# A nanobody against translation initiation factor IF-1

An arginine lay on one strand of the target site, offering a positive charge and a long stalk beside exposed leucine and valine side chains. The target was translation initiation factor IF-1 from Limisphaerales, or possibly one domain of it, and the binder was a nanobody of 116 residues. All structures and binding outcomes here came from computation, and none was measured.

Target sequence: MPGRGQWTVDAEVIACLAPGVYRARLANGHELVAFVRGRARMNAPAWQPGDHVQVVLSAYDLSSGQIVWNQESKAL

Starting binder sequence: QVQLQESGGGLVQPGGSLRLSCAASGDIFSILLMGWYRQSPGKQRELVATIFNDGNTNHVYSVKGRFTISRENAKNAWYLQMNSLKPEDTGVYYCHALDKDIESSWGQGTQVTVSS

This is the structural model for those sequences.
Amino acid sequence: MPGRGQWTVDAEVIACLAPGVYRARLANGHELVAFVRGRARMNAPAWQPGDHVQVVLSAYDLSSGQIVWNQESKAL
Amino acid sequence: QVQLQESGGGLVQPGGSLRLSCAASGDIFSILLMGWYRQSPGKQRELVATIFNDGNTNHVYSVKGRFTISRENAKNAWYLQMNSLKPEDTGVYYCHALDKDIESSWGQGTQVTVSS
């Protein structure tokens, strides 16, 4: 726990706001912007409302989180 | 870049009301989400409410029913209407914007003090 300011949570996609950028909802009802980093957007799935994604959150800013996904056994 | 300026803070009695304003300038059409955060002395900054560019809002449990976030497109302004204020609502309130490149902008904060 010391030194860790981030954690990964499940979020449901509610709406697509822009390519690679979504409004998403956490289990506790909190909604945020779930996004894919710029260069990785070319290879990212196009999630639909109802899909679930894993989102990295920071205690410093709970308005957004980066989506992480496993394309294969290697990260891009 | 987006620049944010809060106003409307002050001293108010318990049960009173305040309306905070956030004026935005710069690349305002890139904003996806606006939010209000607050920070009491010795505590972490906490989210209070958010509003997405599609108008959907989110309020944390402790302020639900008492605070309302809203947007006035014609003035490029966002508001936090705070009713039924409690001493625990005391803190510095910050306006926050998240843009399409996922860059955060923060205002400098406005003090809200709820004291009898």

Residues are numbered sequentially along each chain, without an antibody numbering scheme. The arginine was the target's Arg23, and it formed a salt bridge with Asp54 in CDR2, one of the nanobody's three binding loops. Every substitution was made in the binder, and each variant was built on the running best and compared with it. The starting design held that place first.

## CDR3 and CDR2 around the target's Val33 and His30

Leu98Ser changed a CDR3 leucine that rested against the target's Val33 and Ser64. It seemed from the prediction that this substitution was unfavorable to binding. The variant could not be placed on the target with confidence. Serine is short and polar, and probably left the valine poorly covered.

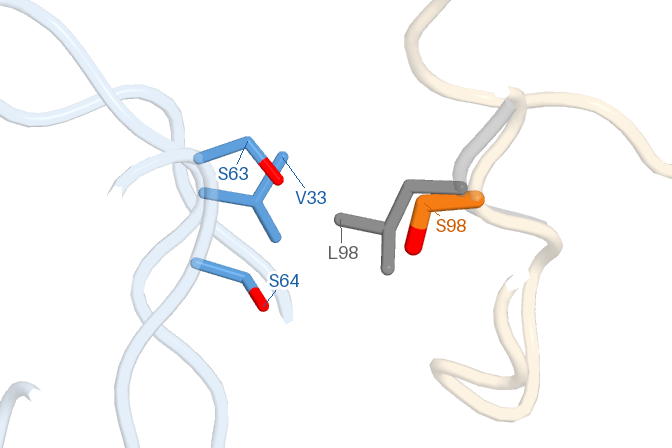
Leu98Ser is shown near the target's Val33, Ser63 and Ser64, with the old side chain gray, the new one orange and target residues blue. Only one of the repeated predictions is pictured each time, with dashes for its possible hydrogen bonds; the discussion ignores those that don't recur across predictions.

Asn58Phe + Leu98Phe put aromatic rings in place of that leucine and of a CDR2 asparagine that hydrogen-bonded to the target's His30. With both, the binder's predicted engagement was impaired, and its orientation was uncertain. Phenylalanine cannot reproduce the asparagine's hydrogen bond, but either substitution could have been responsible.

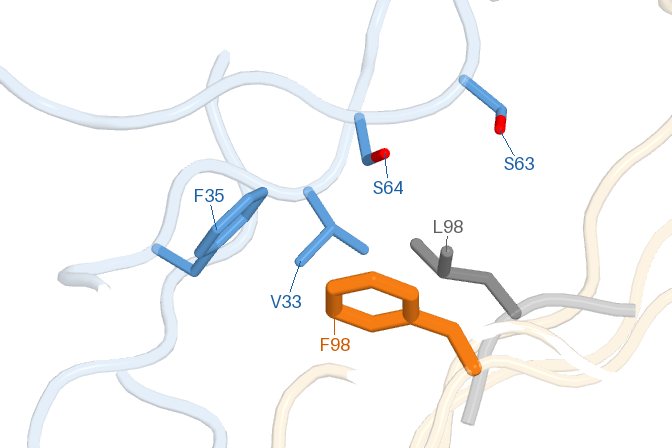
Leu98Phe is shown with the target's Val33, Phe35, Ser63 and Ser64.

Leu98Val shortened the side chain lying on the target's Val33 and Ser64 while keeping it nonpolar. When it was put into the binder, predicted affinity fell. No dependable arrangement of the complex emerged. Hydrophobic character alone was apparently insufficient, perhaps because valine branches close to the backbone and reaches less far than leucine.

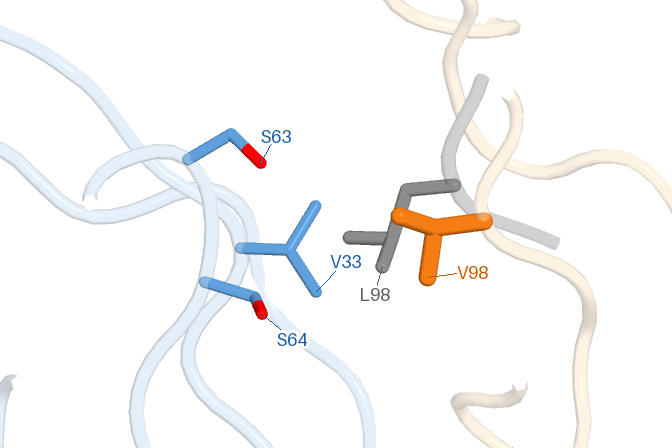
Leu98Val is shown beside the target's Val33, Ser63 and Ser64.

The next change, Asn58Ile + Ser104Glu, replaced two hydrogen-bonding residues: Asn58, paired with the target's His30, and Ser104 of CDR3, paired with the target's Asp61. The computed outcome was a large decline, with no reliable binding geometry. Isoleucine has no polar group to offer the histidine, and glutamate could have repelled the aspartate, though the two effects were not separated.

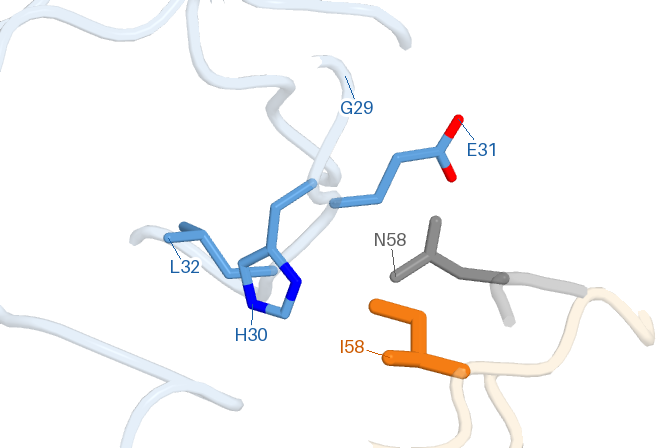
Asn58Ile is shown with the target's Gly29, His30, Glu31 and Leu32.

## CDR2 and its neighbors on the strands around Arg23

Phe52Gln exchanged a CDR2 ring that lay across the target's Leu17, Arg23, Glu31, Leu32 and Val33. It appeared to leave predicted affinity lower, and the model did not settle on a placement. A flexible amide was probably a poor substitute for a flat ring, which can cover both hydrophobic side chains and the carbon stalks of charged ones.

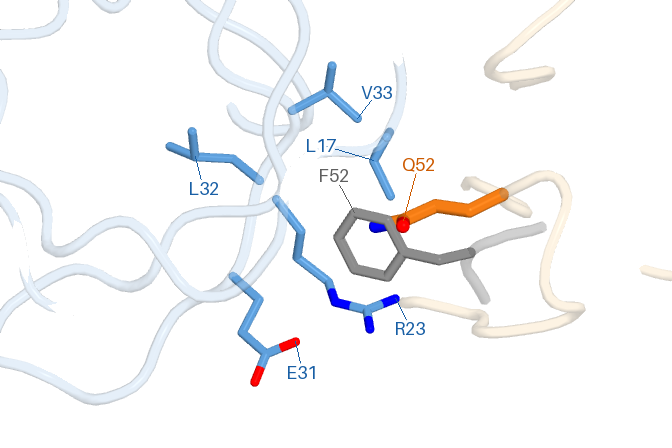
Phe52Gln is shown among the target's Leu17, Arg23, Glu31, Leu32 and Val33.

Asn56Glu introduced a negative charge at a CDR2 position that leaned on the target's Arg23. In the running best, it seemed unfavorable to predicted binding. The new contacts could not be established, so the cause remained unclear. The binder's Asp54 already paired with that arginine, and a second carboxylate nearby may have been more repelled than attracted.

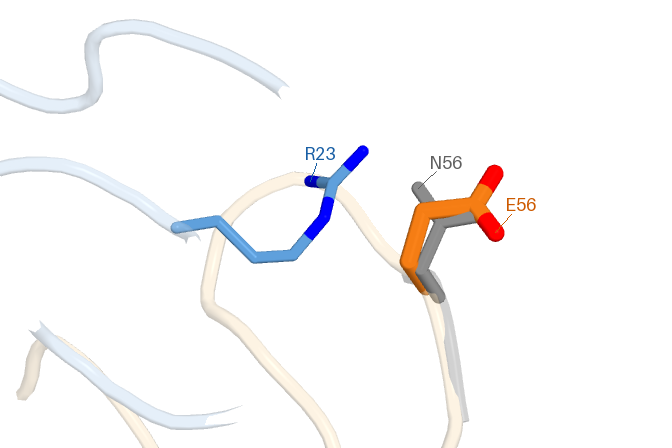
Asn56Glu is shown next to the target's Arg23.

Asn58Glu + Leu98Phe altered the hydrogen-bond partner of the target's His30 along with the leucine on its Val33 and Ser64. Once the binder took on this pair, its expected engagement was impaired, and its docking was doubtful. Glutamate at 58 might have been repelled by the target's Glu31. Leu98Phe was also present, however, and was never tested alone.

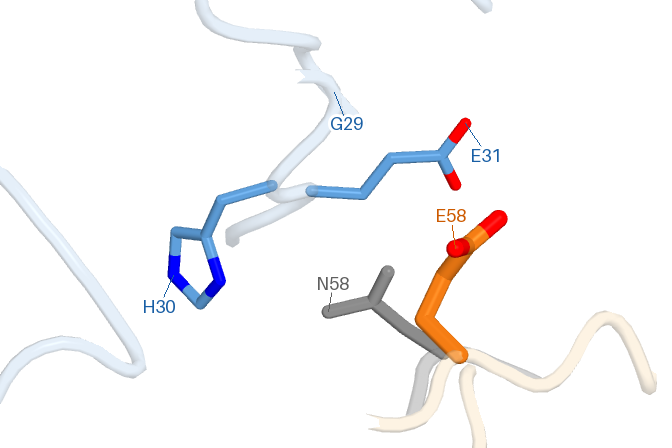
Asn58Glu is shown with the target's Gly29, His30 and Glu31, the variant laid onto the earlier design's pose.

Thr50Ala + Leu98Thr trimmed a CDR2 threonine that only grazed the target's Glu31, and again replaced the leucine against its Val33 and Ser64. When both went in, modelled affinity fell, and the complex was poorly defined. Threonine is shaped much like valine, so the result fitted a need for reach at 98, although Thr50Ala may have contributed.

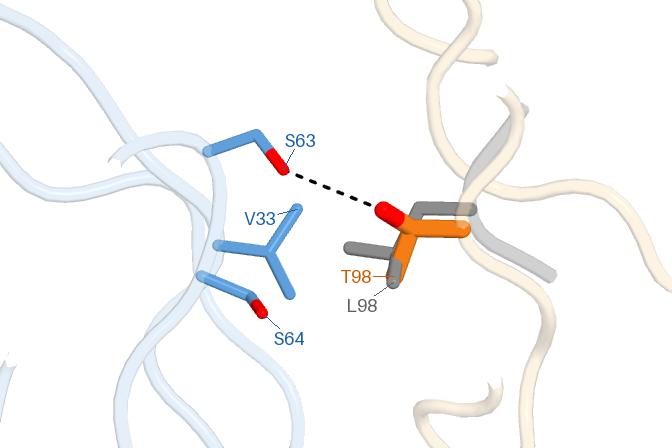
Leu98Thr is shown near the target's Val33, Ser63 and Ser64.

## CDR1 and the ring at position 52

Phe29Ser + Phe52Tyr removed a CDR1 ring with no lasting target contact and added a hydroxyl to the ring spanning the target's Leu17, Arg23, Glu31, Leu32 and Val33. The predicted outcome for binding was a decline. No trustworthy model of the complex resulted. The hydroxyl may have been hard to accommodate, but this variant could not distinguish that from an effect within CDR1.

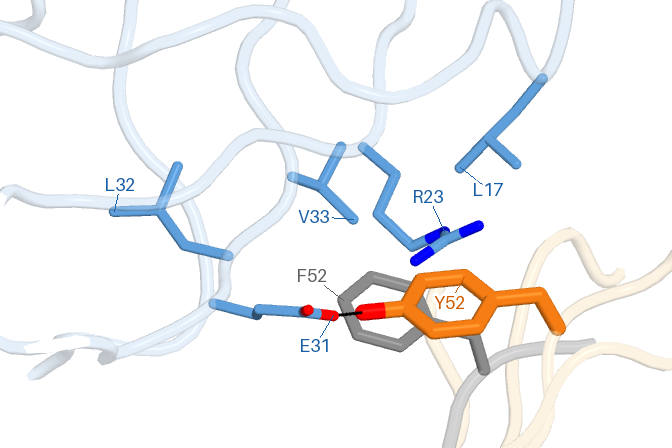
Phe52Tyr is shown against the target's Leu17, Arg23, Glu31, Leu32 and Val33.

Leu33Met + Phe52Tyr made the same change to the ring on the Arg23 patch and lengthened a CDR1 leucine that touched the target's Val33. The pair appeared to leave computed affinity lower, with the binder's position again unresolved. Both tyrosine variants had now lost ground, which cast suspicion on the hydroxyl without isolating it.

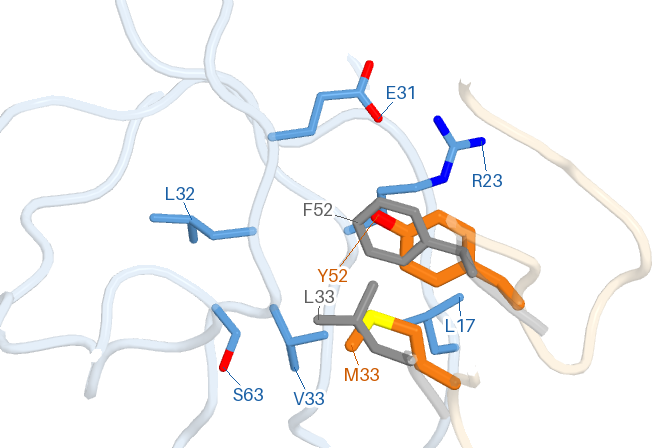
Phe52Tyr and Leu33Met are shown with the target's Leu17, Arg23, Glu31, Leu32, Val33 and Ser63.

Phe29Ser + Leu33Gln made two CDR1 residues polar: the phenylalanine that had no steady partner, and the leucine on the target's Val33. Together they seemed strongly favorable to predicted binding, and this variant became the running best.

Ser29 made no steady contact either. Gln33 still lay against the target's Val33, and it also hydrogen-bonded to both the side chain and the backbone of the target's Ser63. Glutamine plausibly suited this boundary, with a carbon stem for the valine and an amide tip for the serine, although neither substitution was tested alone.

The surrounding interface shifted too. The binder's Leu32 gained contact with the target's Ala18 and Val21, and framework Leu47 moved from the target's His30 to its Ser63. Hydrogen bonds were lost between framework Tyr37 and the target's Ser63 backbone, and between the binder's Ser104 and the target's Asp61.

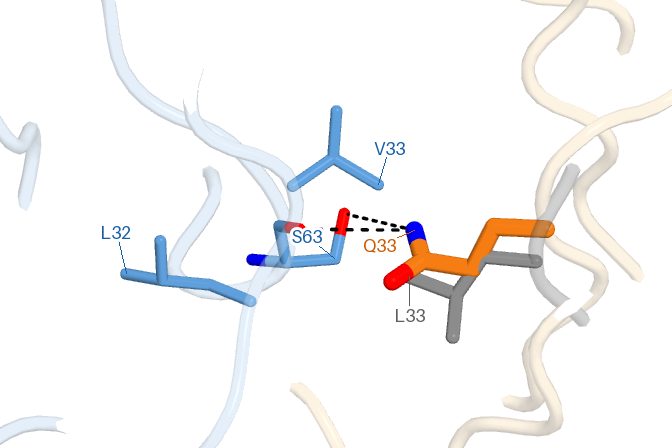
Leu33Gln is shown with the target's Leu32, Val33 and Ser63.

Phe52Gln was then tried in this new background, where the ring covered the target's Arg23, Glu31, Leu32 and Val33. With the substitution, the binder's predicted engagement was severely impaired, and no convincing placement was found. The new hydrogen bonds from CDR1 apparently could not make up for the ring's broad packing.

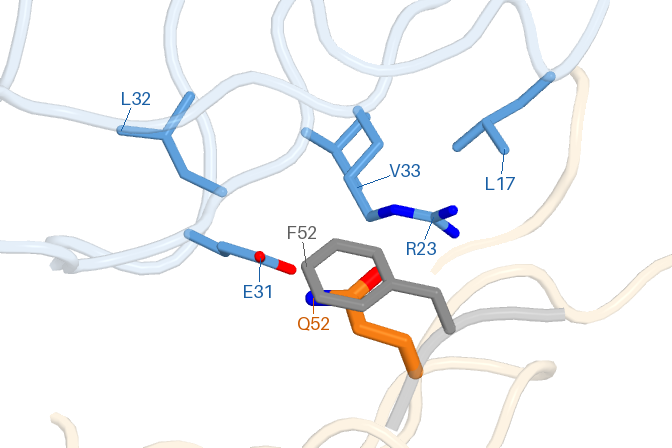
Phe52Gln is shown with the target's Leu17, Arg23, Glu31, Leu32 and Val33.

## CDR3 between the target's Phe35 and Asp61

His96Leu + Ile102Trp changed two CDR3 residues, a histidine that brushed the target's Ser63 and an isoleucine nestled against its Val21 and Phe35. When they were put into the binder, predicted affinity fell sharply, and the binding mode became uncertain. Tryptophan may have been too bulky for the isoleucine's place, or leucine may have been unsuitable at 96.

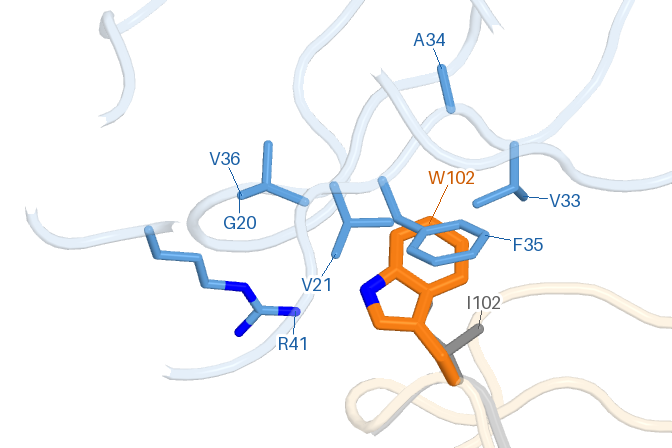
Ile102Trp is shown near the target's Val21, Val33, Phe35 and Arg41, the variant laid onto the earlier design's pose.

Leu98Tyr replaced a leucine that by now rested only on the target's Val33. The computed outcome was essentially no change, and the running best was retained. Tyrosine gave up the valine, lay against the target's Ser63 and Ser64, and hydrogen-bonded to its Asp61 and Ser64. This looked like an even trade of nonpolar packing for polar contacts. It suggested that position 98 could accept a long side chain able to reach other partners, at least in this background.

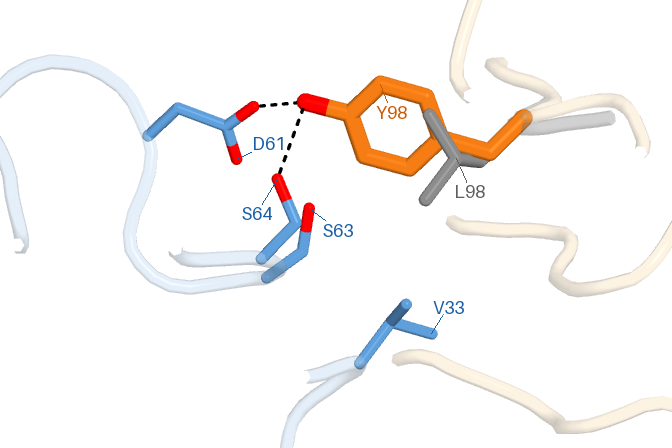
Leu98Tyr is shown with the target's Val33, Asp61, Ser63 and Ser64.

Ser104Gln lengthened a CDR3 residue that no longer had a steady target contact. It appeared to leave predicted affinity higher, and the variant became the running best. Gln104 made only glancing contact with the target's Asp61, which hardly explained the gain. A long neutral amide could plausibly approach that carboxylate without the repulsion expected for the glutamate tried earlier.

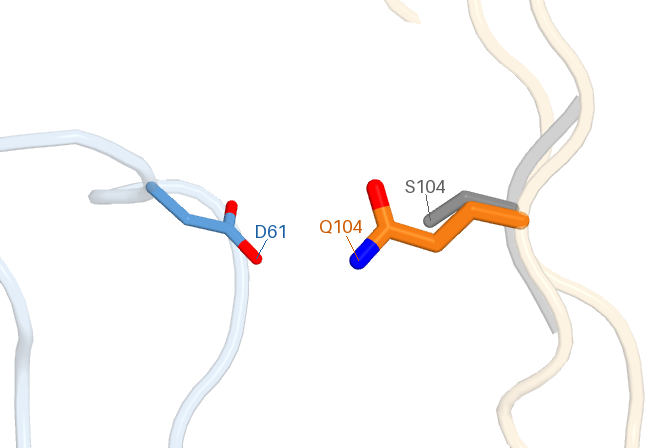
Ser104Gln is shown beside the target's Asp61.

## The Arg23 patch and the edge near Arg41

Phe52Gly + Asn56Gln removed the ring lying over the target's Arg23, Glu31, Leu32 and Val33, and extended the asparagine beside Arg23. The combination seemed highly unfavorable to modelled binding and gave no credible docked structure. Glycine would leave the patch uncovered and could loosen CDR2, though the contribution of Asn56Gln was unknown.

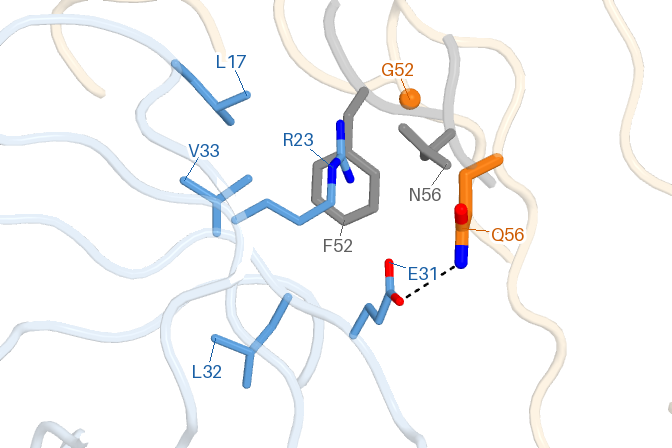
Phe52Gly and Asn56Gln are shown with the target's Leu17, Arg23, Glu31, Leu32 and Val33.

Phe52Arg + Lys100Thr put a positive charge in place of the same ring and shortened a CDR3 lysine whose backbone hydrogen-bonded to the target's Arg41. With these, the binder's expected engagement was greatly impaired, and its location could not be pinned down. An arginine at 52 would face the like charge of the target's Arg23. That was a plausible cause, although Lys100Thr was not examined separately.

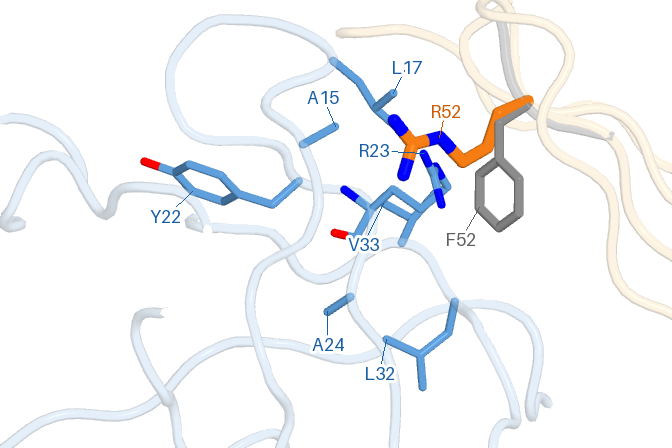
Phe52Arg is shown near the target's Leu17, Arg23, Leu32 and Val33, the variant laid onto the earlier design's pose.

His96Asn + Lys100Leu replaced the histidine at the fringe of the target's Ser63 and the lysine bonded through its backbone to the target's Arg41. When this pair went in, predicted affinity rose, and the variant became the running best.

Asn96 had no steady target contact, while Leu100 kept the backbone hydrogen bond. The binder's Tyr37 gained packing against the target's Asp61. Meanwhile, the binder's Leu32 left the target's Ala18, its Ile102 left the target's Val21, and its Gln33 lost the bond to the target's Ser63 backbone. These contacts did not readily account for the improvement. Removing a positive charge near Arg41 may have helped, but the credit belonged to the pair.

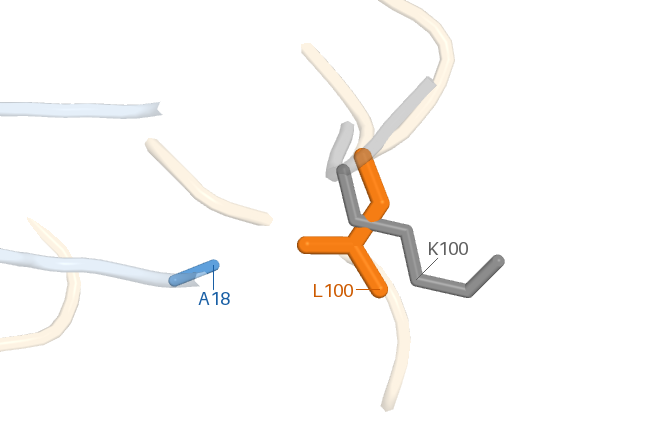
Lys100Leu is shown with the target's Ala18.

## CDR1 beside the target's Val21

Leu32Met + Asp101Trp changed a CDR1 leucine resting on the target's Val21 and a CDR3 aspartate that lightly touched its Arg37. The predicted outcome for binding was a steep decline.

Met32 spread over the target's Leu17, Val21 and Val33, whereas Trp101 found no steady partner. The binder's Gln33 regained the bond to the target's Ser63 backbone, but lost its other bond to that serine and its packing on Val33. The binder's Asp54 came away from the target's Leu17, and framework Glu46 and Leu47 made new contacts with the target's Tyr60. Methionine may have displaced Gln33 from the valine, or losing the aspartate may have cost an attraction to Arg37. In either case, wider contact at one position did not ensure a better design.

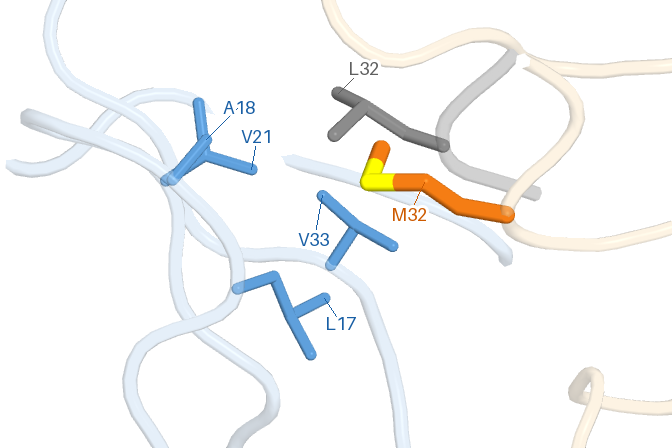
Leu32Met is shown with the target's Leu17, Ala18, Val21 and Val33.

## The whole interface

The best design overall carried Phe29Ser + Leu33Gln + His96Asn + Lys100Leu + Ser104Gln. Its predicted binding was far better than that of the starting design, and its interface was modelled with confidence.

Final binder sequence: QVQLQESGGGLVQPGGSLRLSCAASGDISSILQMGWYRQSPGKQRELVATIFNDGNTNHVYSVKGRFTISRENAKNAWYLQMNSLKPEDTGVYYCNALDLDIEQSWGQGTQVTVSS

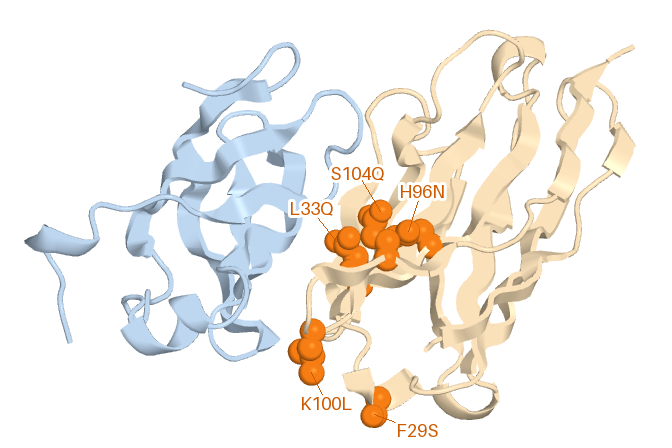
The final complex is shown with the target pale blue, the binder pale orange and the side chains that differ from the start as orange spheres.

On the strands around the target's Arg23 and Val33, the predictions favored phenylalanine at binder position 52, and every variant that replaced it fared worse. Around that ring, the best design kept Asp54 in a salt bridge with the target's Arg23, a neutral Asn56 against the same arginine, and Asn58 hydrogen-bonded to the target's His30 and Glu31 backbone. Leucine at 98 covered the target's Val33, with tyrosine a comparable alternative. The binder's Leu32 and Ile102 supplied moderately sized nonpolar side chains for the target's Val21 and Phe35, respectively.

Toward the target's Asp61 and Ser63, the predictions favored neutral hydrogen-bonding side chains. In the final model, the binder's Gln33 linked the target's Val33 and Ser63, Gln104 hydrogen-bonded to the target's Asp61, and Tyr37 bonded to both Asp61 and Ser63. Position 100 held the target's Arg41 through its backbone, and an uncharged leucine there was favored in company with Asn96.

The predictions argued against short side chains at 98, glutamine at 52 and glutamate at 56. With less certainty, because these came in pairs, they also argued against losing the asparagine at 58, putting tryptophan at 101 or 102, and placing like charges opposite the target's Arg23, Glu31 or Asp61.